Sequence variants of an antibody against a deaminase domain

The surface covered by this antibody was a patch of small and hydrophobic strand residues, bordered by a charged loop and the edge of a helix. It belonged to a CMP/dCMP-type deaminase domain-containing protein from Streptomycetaceae. All structures and binding outcomes here were computed predictions, with no experiment behind them.

The target sequence was: MFDNQLPPGVGAALQRPGREPMTAVSAHTTLVDLHPAVTALLDRTEPAMRSVFHGRCPDAVLLSEVAVEAEASLAAEGVHDPDHEAVLDRMRHLLRGAALAAILLREPNDPAHERPIPPCSSCAPALADLGVTILEVPAS

The starting antibody Fv was: VH: QVQLVQSGAEVKKPGASVKVSCKAFGYTFLQYLIHWVRQAPGQGLEWVGWIIPLLSQTRYAQKFQGRVTMTRDTSISTAYMELSRLRSDDTAVYYCARFGSFRHKYLDSWGQGTMVTVSS VL: DIQMTQSPSSVSASVGDRVTIACQASQYIGDYLNWYQQRPGKAPQLLIYAADILQSGVPSRFSGSGSGTDFTLTINSLQPEDFATYYCQQSDESPRTFGGGTKLEIK

Computed backbone of the complex, before any changes:
Amino acid sequence: MFDNQLPPGVGAALQRPGREPMTAVSAHTTLVDLHPAVTALLDRTEPAMRSVFHGRCPDAVLLSEVAVEAEASLAAEGVHDPDHEAVLDRMRHLLRGAALAAILLREPNDPAHERPIPPCSSCAPALADLGVTILEVPAS
Amino acid sequence: QVQLVQSGAEVKKPGASVKVSCKAFGYTFLQYLIHWVRQAPGQGLEWVGWIIPLLSQTRYAQKFQGRVTMTRDTSISTAYMELSRLRSDDTAVYYCARFGSFRHKYLDSWGQGTMVTVSS
Amino acid sequence: DIQMTQSPSSVSASVGDRVTIACQASQYIGDYLNWYQQRPGKAPQLLIYAADILQSGVPSRFSGSGSGTDFTLTINSLQPEDFATYYCQQSDESPRTFGGGTKLEIK
Repeated sequence: MFDNQLPPGVGAALQRPGREPMTAVSAHTTLVDLHPAVTALLDRTEPAMRSVFHGRCPDAVLLSEVAVEAEASLAAEGVHDPDHEAVLDRMRHLLRGAALAAILLREPNDPAHERPIPPCSSCAPALADLGVTILEVPAS
Repeated sequence: QVQLVQSGAEVKKPGASVKVSCKAFGYTFLQYLIHWVRQAPGQGLEWVGWIIPLLSQTRYAQKFQGRVTMTRDTSISTAYMELSRLRSDDTAVYYCARFGSFRHKYLDSWGQGTMVTVSS
Repeated sequence: DIQMTQSPSSVSASVGDRVTIACQASQYIGDYLNWYQQRPGKAPQLLIYAADILQSGVPSRFSGSGSGTDFTLTINSLQPEDFATYYCQQSDESPRTFGGGTKLEIK
């Protein structure tokens, strides 16, 4: 019995104006490589307020992808090895007008399947700091 | 191995509708957008639209707005494209393709194509 | 919509030749340009993305260059298996648009 029966998965989409949406699904994986600036941002949440899945939700994965984009953008301008706040500032620019929606992923016959959910307690403050709007996802 | 497998060829009369399926294998279906692209015989590639399987949200090329509907069934990892009020100039091979990178915005895996023939 | 203009529409070349295919966007698209190869009767396959990055498994004889509005696909030392139609595609904005294609015929 090497895995546990942790909560079913979560899917998230991050929509930015004029771009195809980004999507991620939280799997029951023990390893998520986040950009260090995103880890630092998530860690600003008080330990007692953190989600059980701190740093493992699809929101964090999506933010990490934007952080990679931000670092590449800074490198193109000649800024190398930016500190975390420089990466986060560039992310705030790249995320202007962005919105995030998330849903529960269960068995298709489960009434909770595809139900809209808010960001977890670890990701909600980070998304707010980055100026990302949270959207309700219409029921299918 | 990422694979998209499409439904078989269809022959339709003008005014009918067609629904093409695209079943995904080898990756997490909900994690990637699906684009639809068509190619009339002897012609180039024409973008039809995309669907976010996670949210069932869509964007269609203006040319198809009002005639195309893209849906999905997450329980069987399948996307669908339905085109209504078919005309002879809708005769084409219809491809589904996975949107493989948010950063670089490319289509990295394509279905085999579904020939739709519209004739009287 | 962003118009993509490919030239030439067709080219005949011999094995070992260097072939250059041009693609021009109607507005600035940065490096958001992809190249696809489509062999007869087959689905397109991603060849190059971000203007100049080869997809995994693509031979090094293929290269892409350009940014902004003008882009080039080059095939060095043409091989018989390179007989195909090549499409550029802008990925800067919706709707995604493709060039008209360049049919490469090998003599």

The prefixes H: and L: mark the antibody's heavy and light chains, and residues without a prefix belong to the target. Numbering runs sequentially along each chain. Each step was compared with the best design so far, called the reference, and its mutations were kept only if they improved on it.

After the first mutation, L:S94Y, the modelled interface was plausibly less stable. The serine, in CDR-L3, had made no consistent contact with the target. The tyrosine variant could not be placed reliably, so no contact explained the loss, and the start remained the reference.

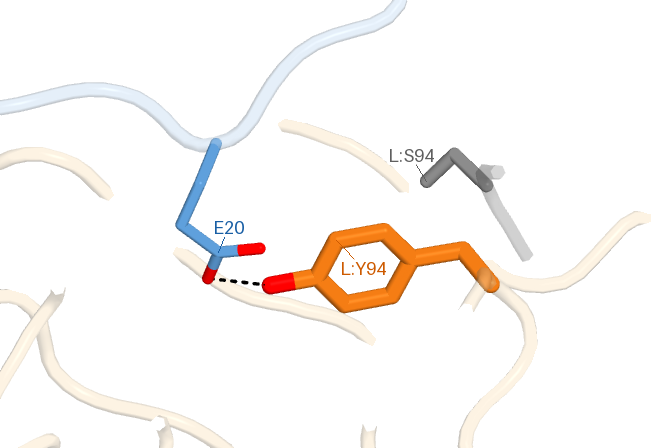
L:S94Y near target E20, with the old side chain in gray, the new one in orange and the target residue in blue. Throughout, dashed lines are the polar contacts of just the one model drawn; the description keeps to bonds found in a majority of the models.

Given H:Y32F in CDR-H1 and H:F99L in CDR-H3, binding was expected to improve. The ring at H:32 lost its hydroxyl and still only grazed T23, while the smaller leucine merely brushed E20, where phenylalanine had packed. These contacts did not account for the gain, but both mutations entered the reference.

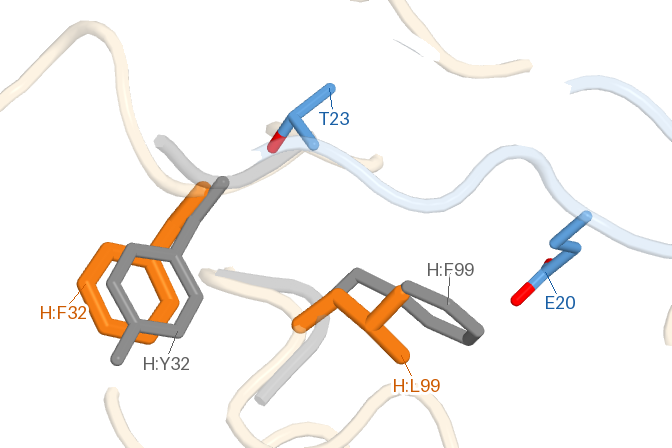
H:F99L and H:Y32F with target E20 and T23.

When H:L55Y in CDR-H2 and H:F102W in CDR-H3 were applied, binding was predicted to weaken sharply. H:L55 had rested against A13 and I103, and H:F102 against M22 and T23. The variant had no dependable binding arrangement. Perhaps one or both larger rings did not fit.

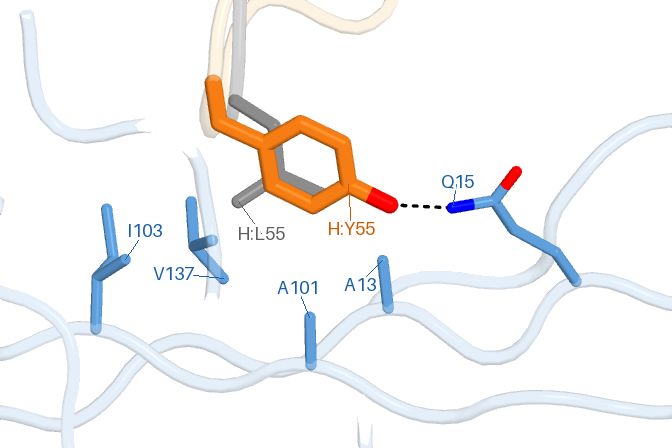
H:L55Y among target A13, Q15, A101, I103 and V137.

After H:L54T in CDR-H2 and L:R96S in CDR-L3, the computed affinity was far lower. The leucine had covered G11, A12, I103 and L105, and the arginine had formed a salt bridge with E20. The variant's position was uncertain, and losing either the hydrophobic cover or the charge pair could have been responsible.

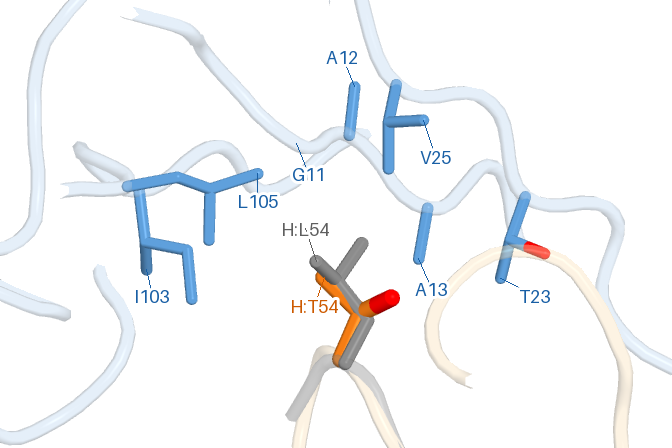
H:L54T laid onto the earlier design's pose, near target G11, A12, I103 and L105.

The variant with H:F32Y and H:F102P, modelled with the target, was seemingly no different as a binder. H:32 still skimmed T23. Proline kept the packing on M22 and exchanged T23 for E65. Elsewhere, L:R96 gained packing on E20, while H:L33 left P21 and H:H35 lost a hydrogen bond to E20. These changes may have cancelled out, and the reference stood.

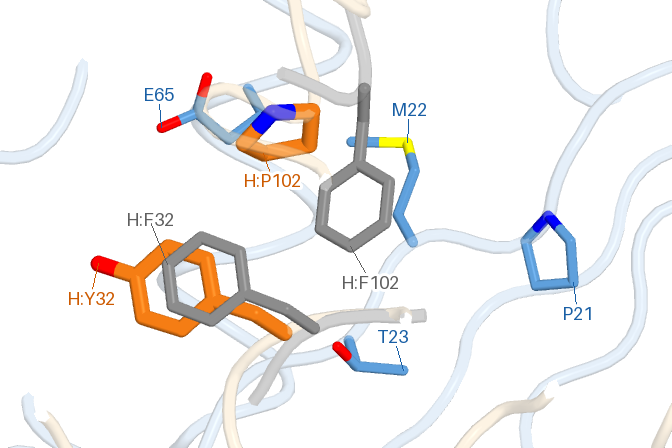
H:F102P and H:F32Y with target P21, M22, T23 and E65.

The predicted interface after H:L33D and L:R96N was plausibly much less stable. H:L33, in CDR-H1, had lain against P21, and L:R96 had paired with E20. No trustworthy complex emerged. Adding an acid while removing a positive charge probably suited the surroundings of E20 poorly, although neither mutation was tested alone.

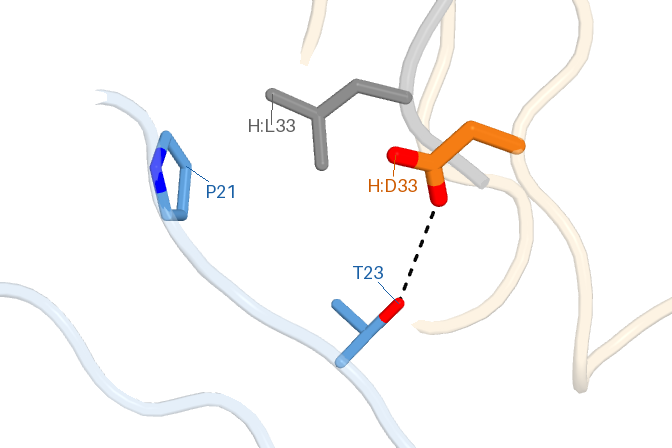
H:L33D beside target P21 and T23.

Given H:I52E in CDR-H2 and L:S94Y, improved binding was expected. The glutamate kept the packing on P21 and also reached T23, while the tyrosine lay against E20 and hydrogen-bonded to it, where serine had offered nothing steady. Further packing appeared between H:L33 and E20, H:L54 and A13, and H:Q57 and P21. Both mutations were carried forward. The same tyrosine had done worse on the starting design, so its effect apparently depended on the residues around it.

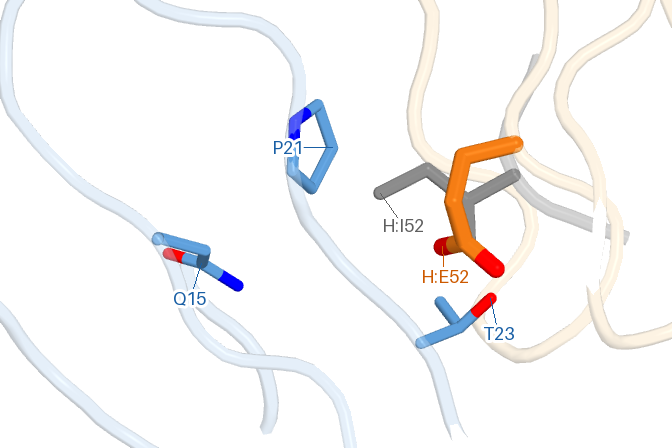
H:I52E with target Q15, P21 and T23.

When H:E52A and H:L99N were applied, the modelled association weakened greatly. Alanine kept P21 but no longer reached T23, and asparagine gave up leucine's packing on E20. The salt bridge from framework residue H:R72 to E114 also disappeared, as did the contact of H:F102 with P21. A shorter side chain and a more polar one together probably left the target's loop less well covered.

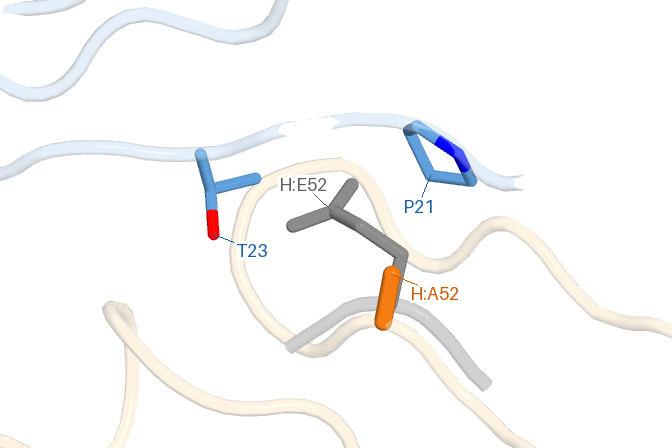
H:E52A beside target P21 and T23.

After H:L30S in CDR-H1, the predicted affinity was much lower. The leucine had packed against V25 and L105, with a backbone hydrogen bond to T23, whereas the serine variant could not be positioned with confidence. Here a single mutation carried the whole loss, which suggested that hydrophobic bulk helped to seat this loop.

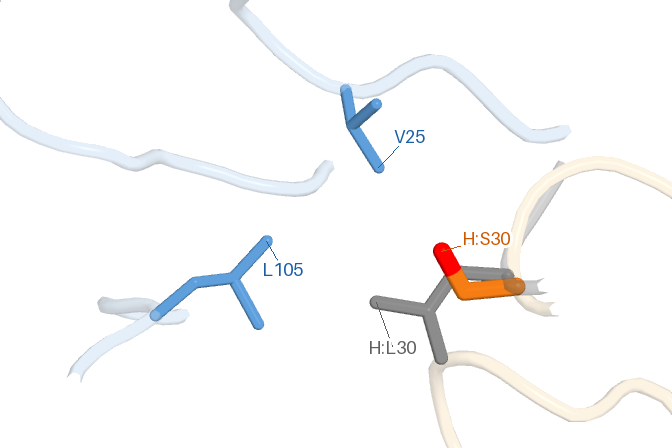
H:L30S laid onto the earlier design's pose, beside target V25 and L105.

The H:F32Y variant, modelled in the complex, seemed to bind about as well as the reference. Either ring made only glancing contact with T23, so the hydroxyl apparently mattered little in this setting. Phenylalanine stayed.

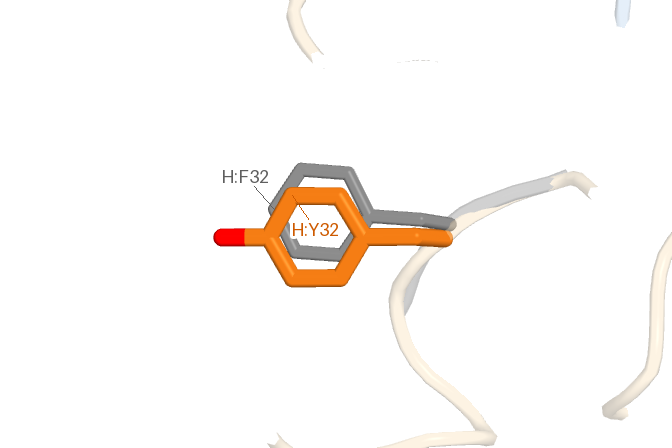
H:F32Y, with no target residue close enough to be drawn.

The computed interface after H:L55F and H:R103K was plausibly far less stable. H:L55 had sat on A13 and I103, while H:R103, in CDR-H3, had only brushed V68, E69 and A72. The variant found no convincing placement. Both steps with an aromatic ring at H:55 had now fared badly, hinting at limited room, though each included another mutation.

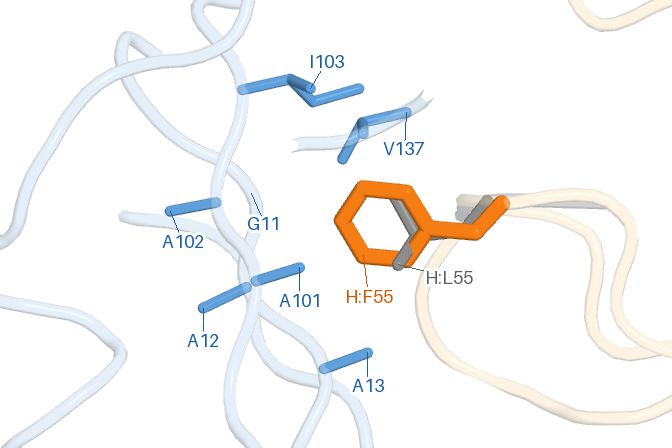
H:L55F among target A13, A101, I103 and V137.

Given H:F102Y, the expected binding was essentially unaltered. Tyrosine preserved the packing on P21 and M22 and added hydrogen bonding to T23, including its backbone. Those bonds may only have repaid the cost of taking a hydroxyl out of water. The mutation was not kept.

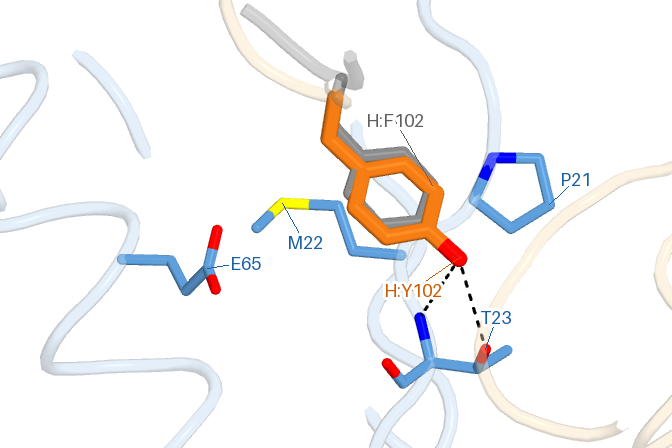
H:F102Y with target P21, M22, T23 and E65.

When H:R103I was applied, the hold on the target was predicted to weaken. Isoleucine packed against V68 and E69, which arginine had scarcely reached, so closer packing was not enough. A positive charge may have been more useful near the acidic E65 and E69.

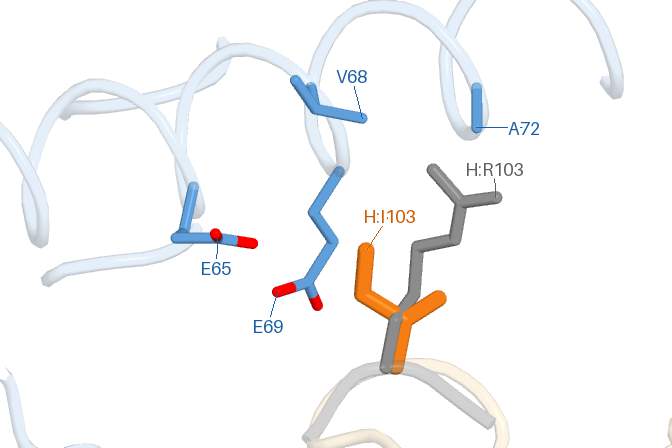
H:R103I facing target E65, V68, E69 and A72.

After H:L99F, the computed affinity was far higher. Both side chains packed on E20, but with the ring restored, H:K105 in CDR-H3 also formed a salt bridge to that glutamate. This variant became the reference. Leucine had been part of an earlier improvement, so the ring's advantage may have depended on H:E52 and L:Y94, which had arrived since.

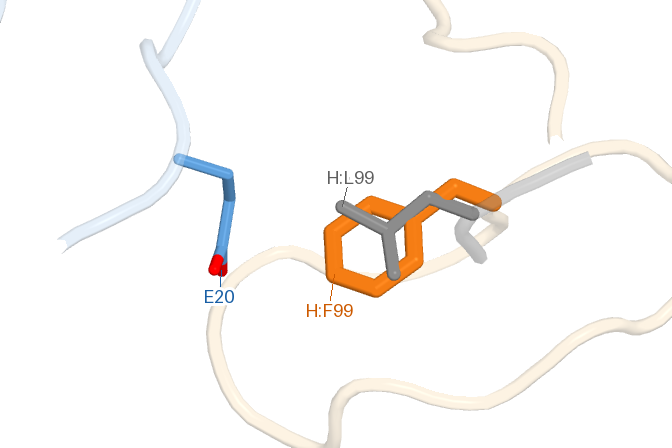
H:L99F beside target E20.

The H:Q31K variant, modelled with the target, was seemingly neither a stronger nor a weaker binder. At this CDR-H1 position, lysine kept glutamine's backbone hydrogen bond to T23 and its packing on V25, neither of which obviously needed a particular side-chain tip. The reference was unchanged.

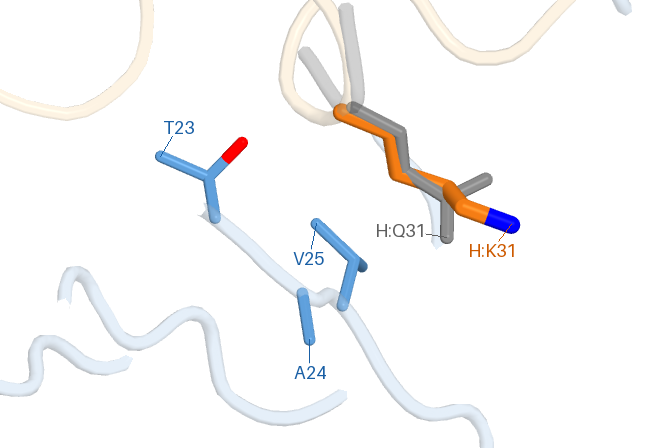
H:Q31K with target T23, A24 and V25.

The modelled interface after H:Q31K together with H:F99R was plausibly much less stable. Arginine packed on E20, formed a salt bridge with it and hydrogen-bonded to the backbone of P21, and H:F102 gained contact with E65. However, H:K105 traded its own salt bridge to E20 for simple packing, H:L30 lost its bond to T23, and H:K31 kept T23 but left V25. Since H:Q31K alone had been neutral, the arginine was the likelier cause, perhaps by competing for an acid that already had partners.

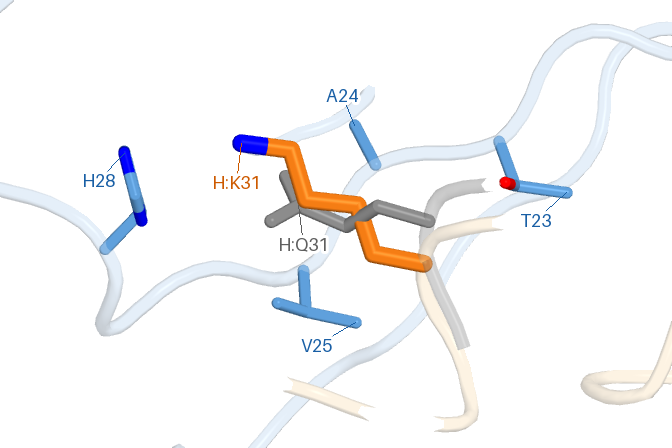
H:Q31K with target T23, A24, V25 and H28.

The best design overall came from the H:L99F step and was predicted to bind far better than the start. With H:99 back at phenylalanine, it differed only by H:Y32F, H:I52E and L:S94Y.

Its sequence was: VH: QVQLVQSGAEVKKPGASVKVSCKAFGYTFLQFLIHWVRQAPGQGLEWVGWIEPLLSQTRYAQKFQGRVTMTRDTSISTAYMELSRLRSDDTAVYYCARFGSFRHKYLDSWGQGTMVTVSS VL: DIQMTQSPSSVSASVGDRVTIACQASQYIGDYLNWYQQRPGKAPQLLIYAADILQSGVPSRFSGSGSGTDFTLTINSLQPEDFATYYCQQSDEYPRTFGGGTKLEIK

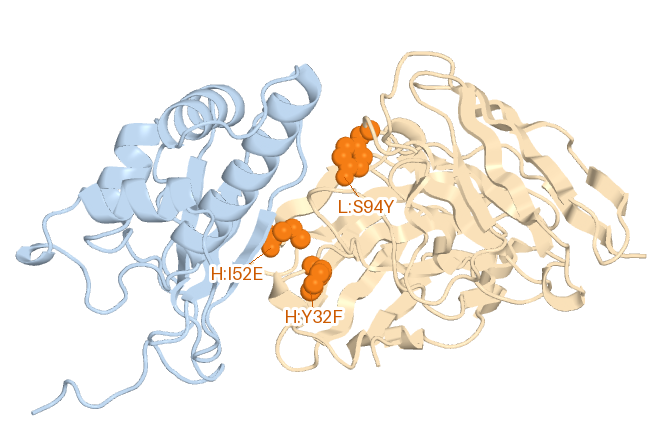
The whole final complex, with the target in pale blue, the binder in pale orange and the side chains that differ from the start as orange spheres.

So what did this target want from a binder? The predictions favored surrounding E20 with aromatic packing from H:F99 and L:Y94 and positive charge from L:R96 and H:K105, with H:L33 and H:W50 alongside and H:E52 spanning P21 and T23. Over the strands and nearby L105, they favored leucines at H:30, H:54 and H:55, although only H:30 was tested alone. Beside the helix, they preferred arginine to isoleucine at H:103. They tolerated lysine at H:31 and either phenylalanine or tyrosine at H:32 and H:102.

The predictions argued against a small polar residue at H:30 and, on the less direct evidence of paired mutations, against polar replacements at H:33, H:54 and H:99, alanine at H:52, aromatic rings at H:55 and removal of the charge at L:96. Extra contacts alone did not ensure better predicted binding, and a residue's value could change with the rest of the interface.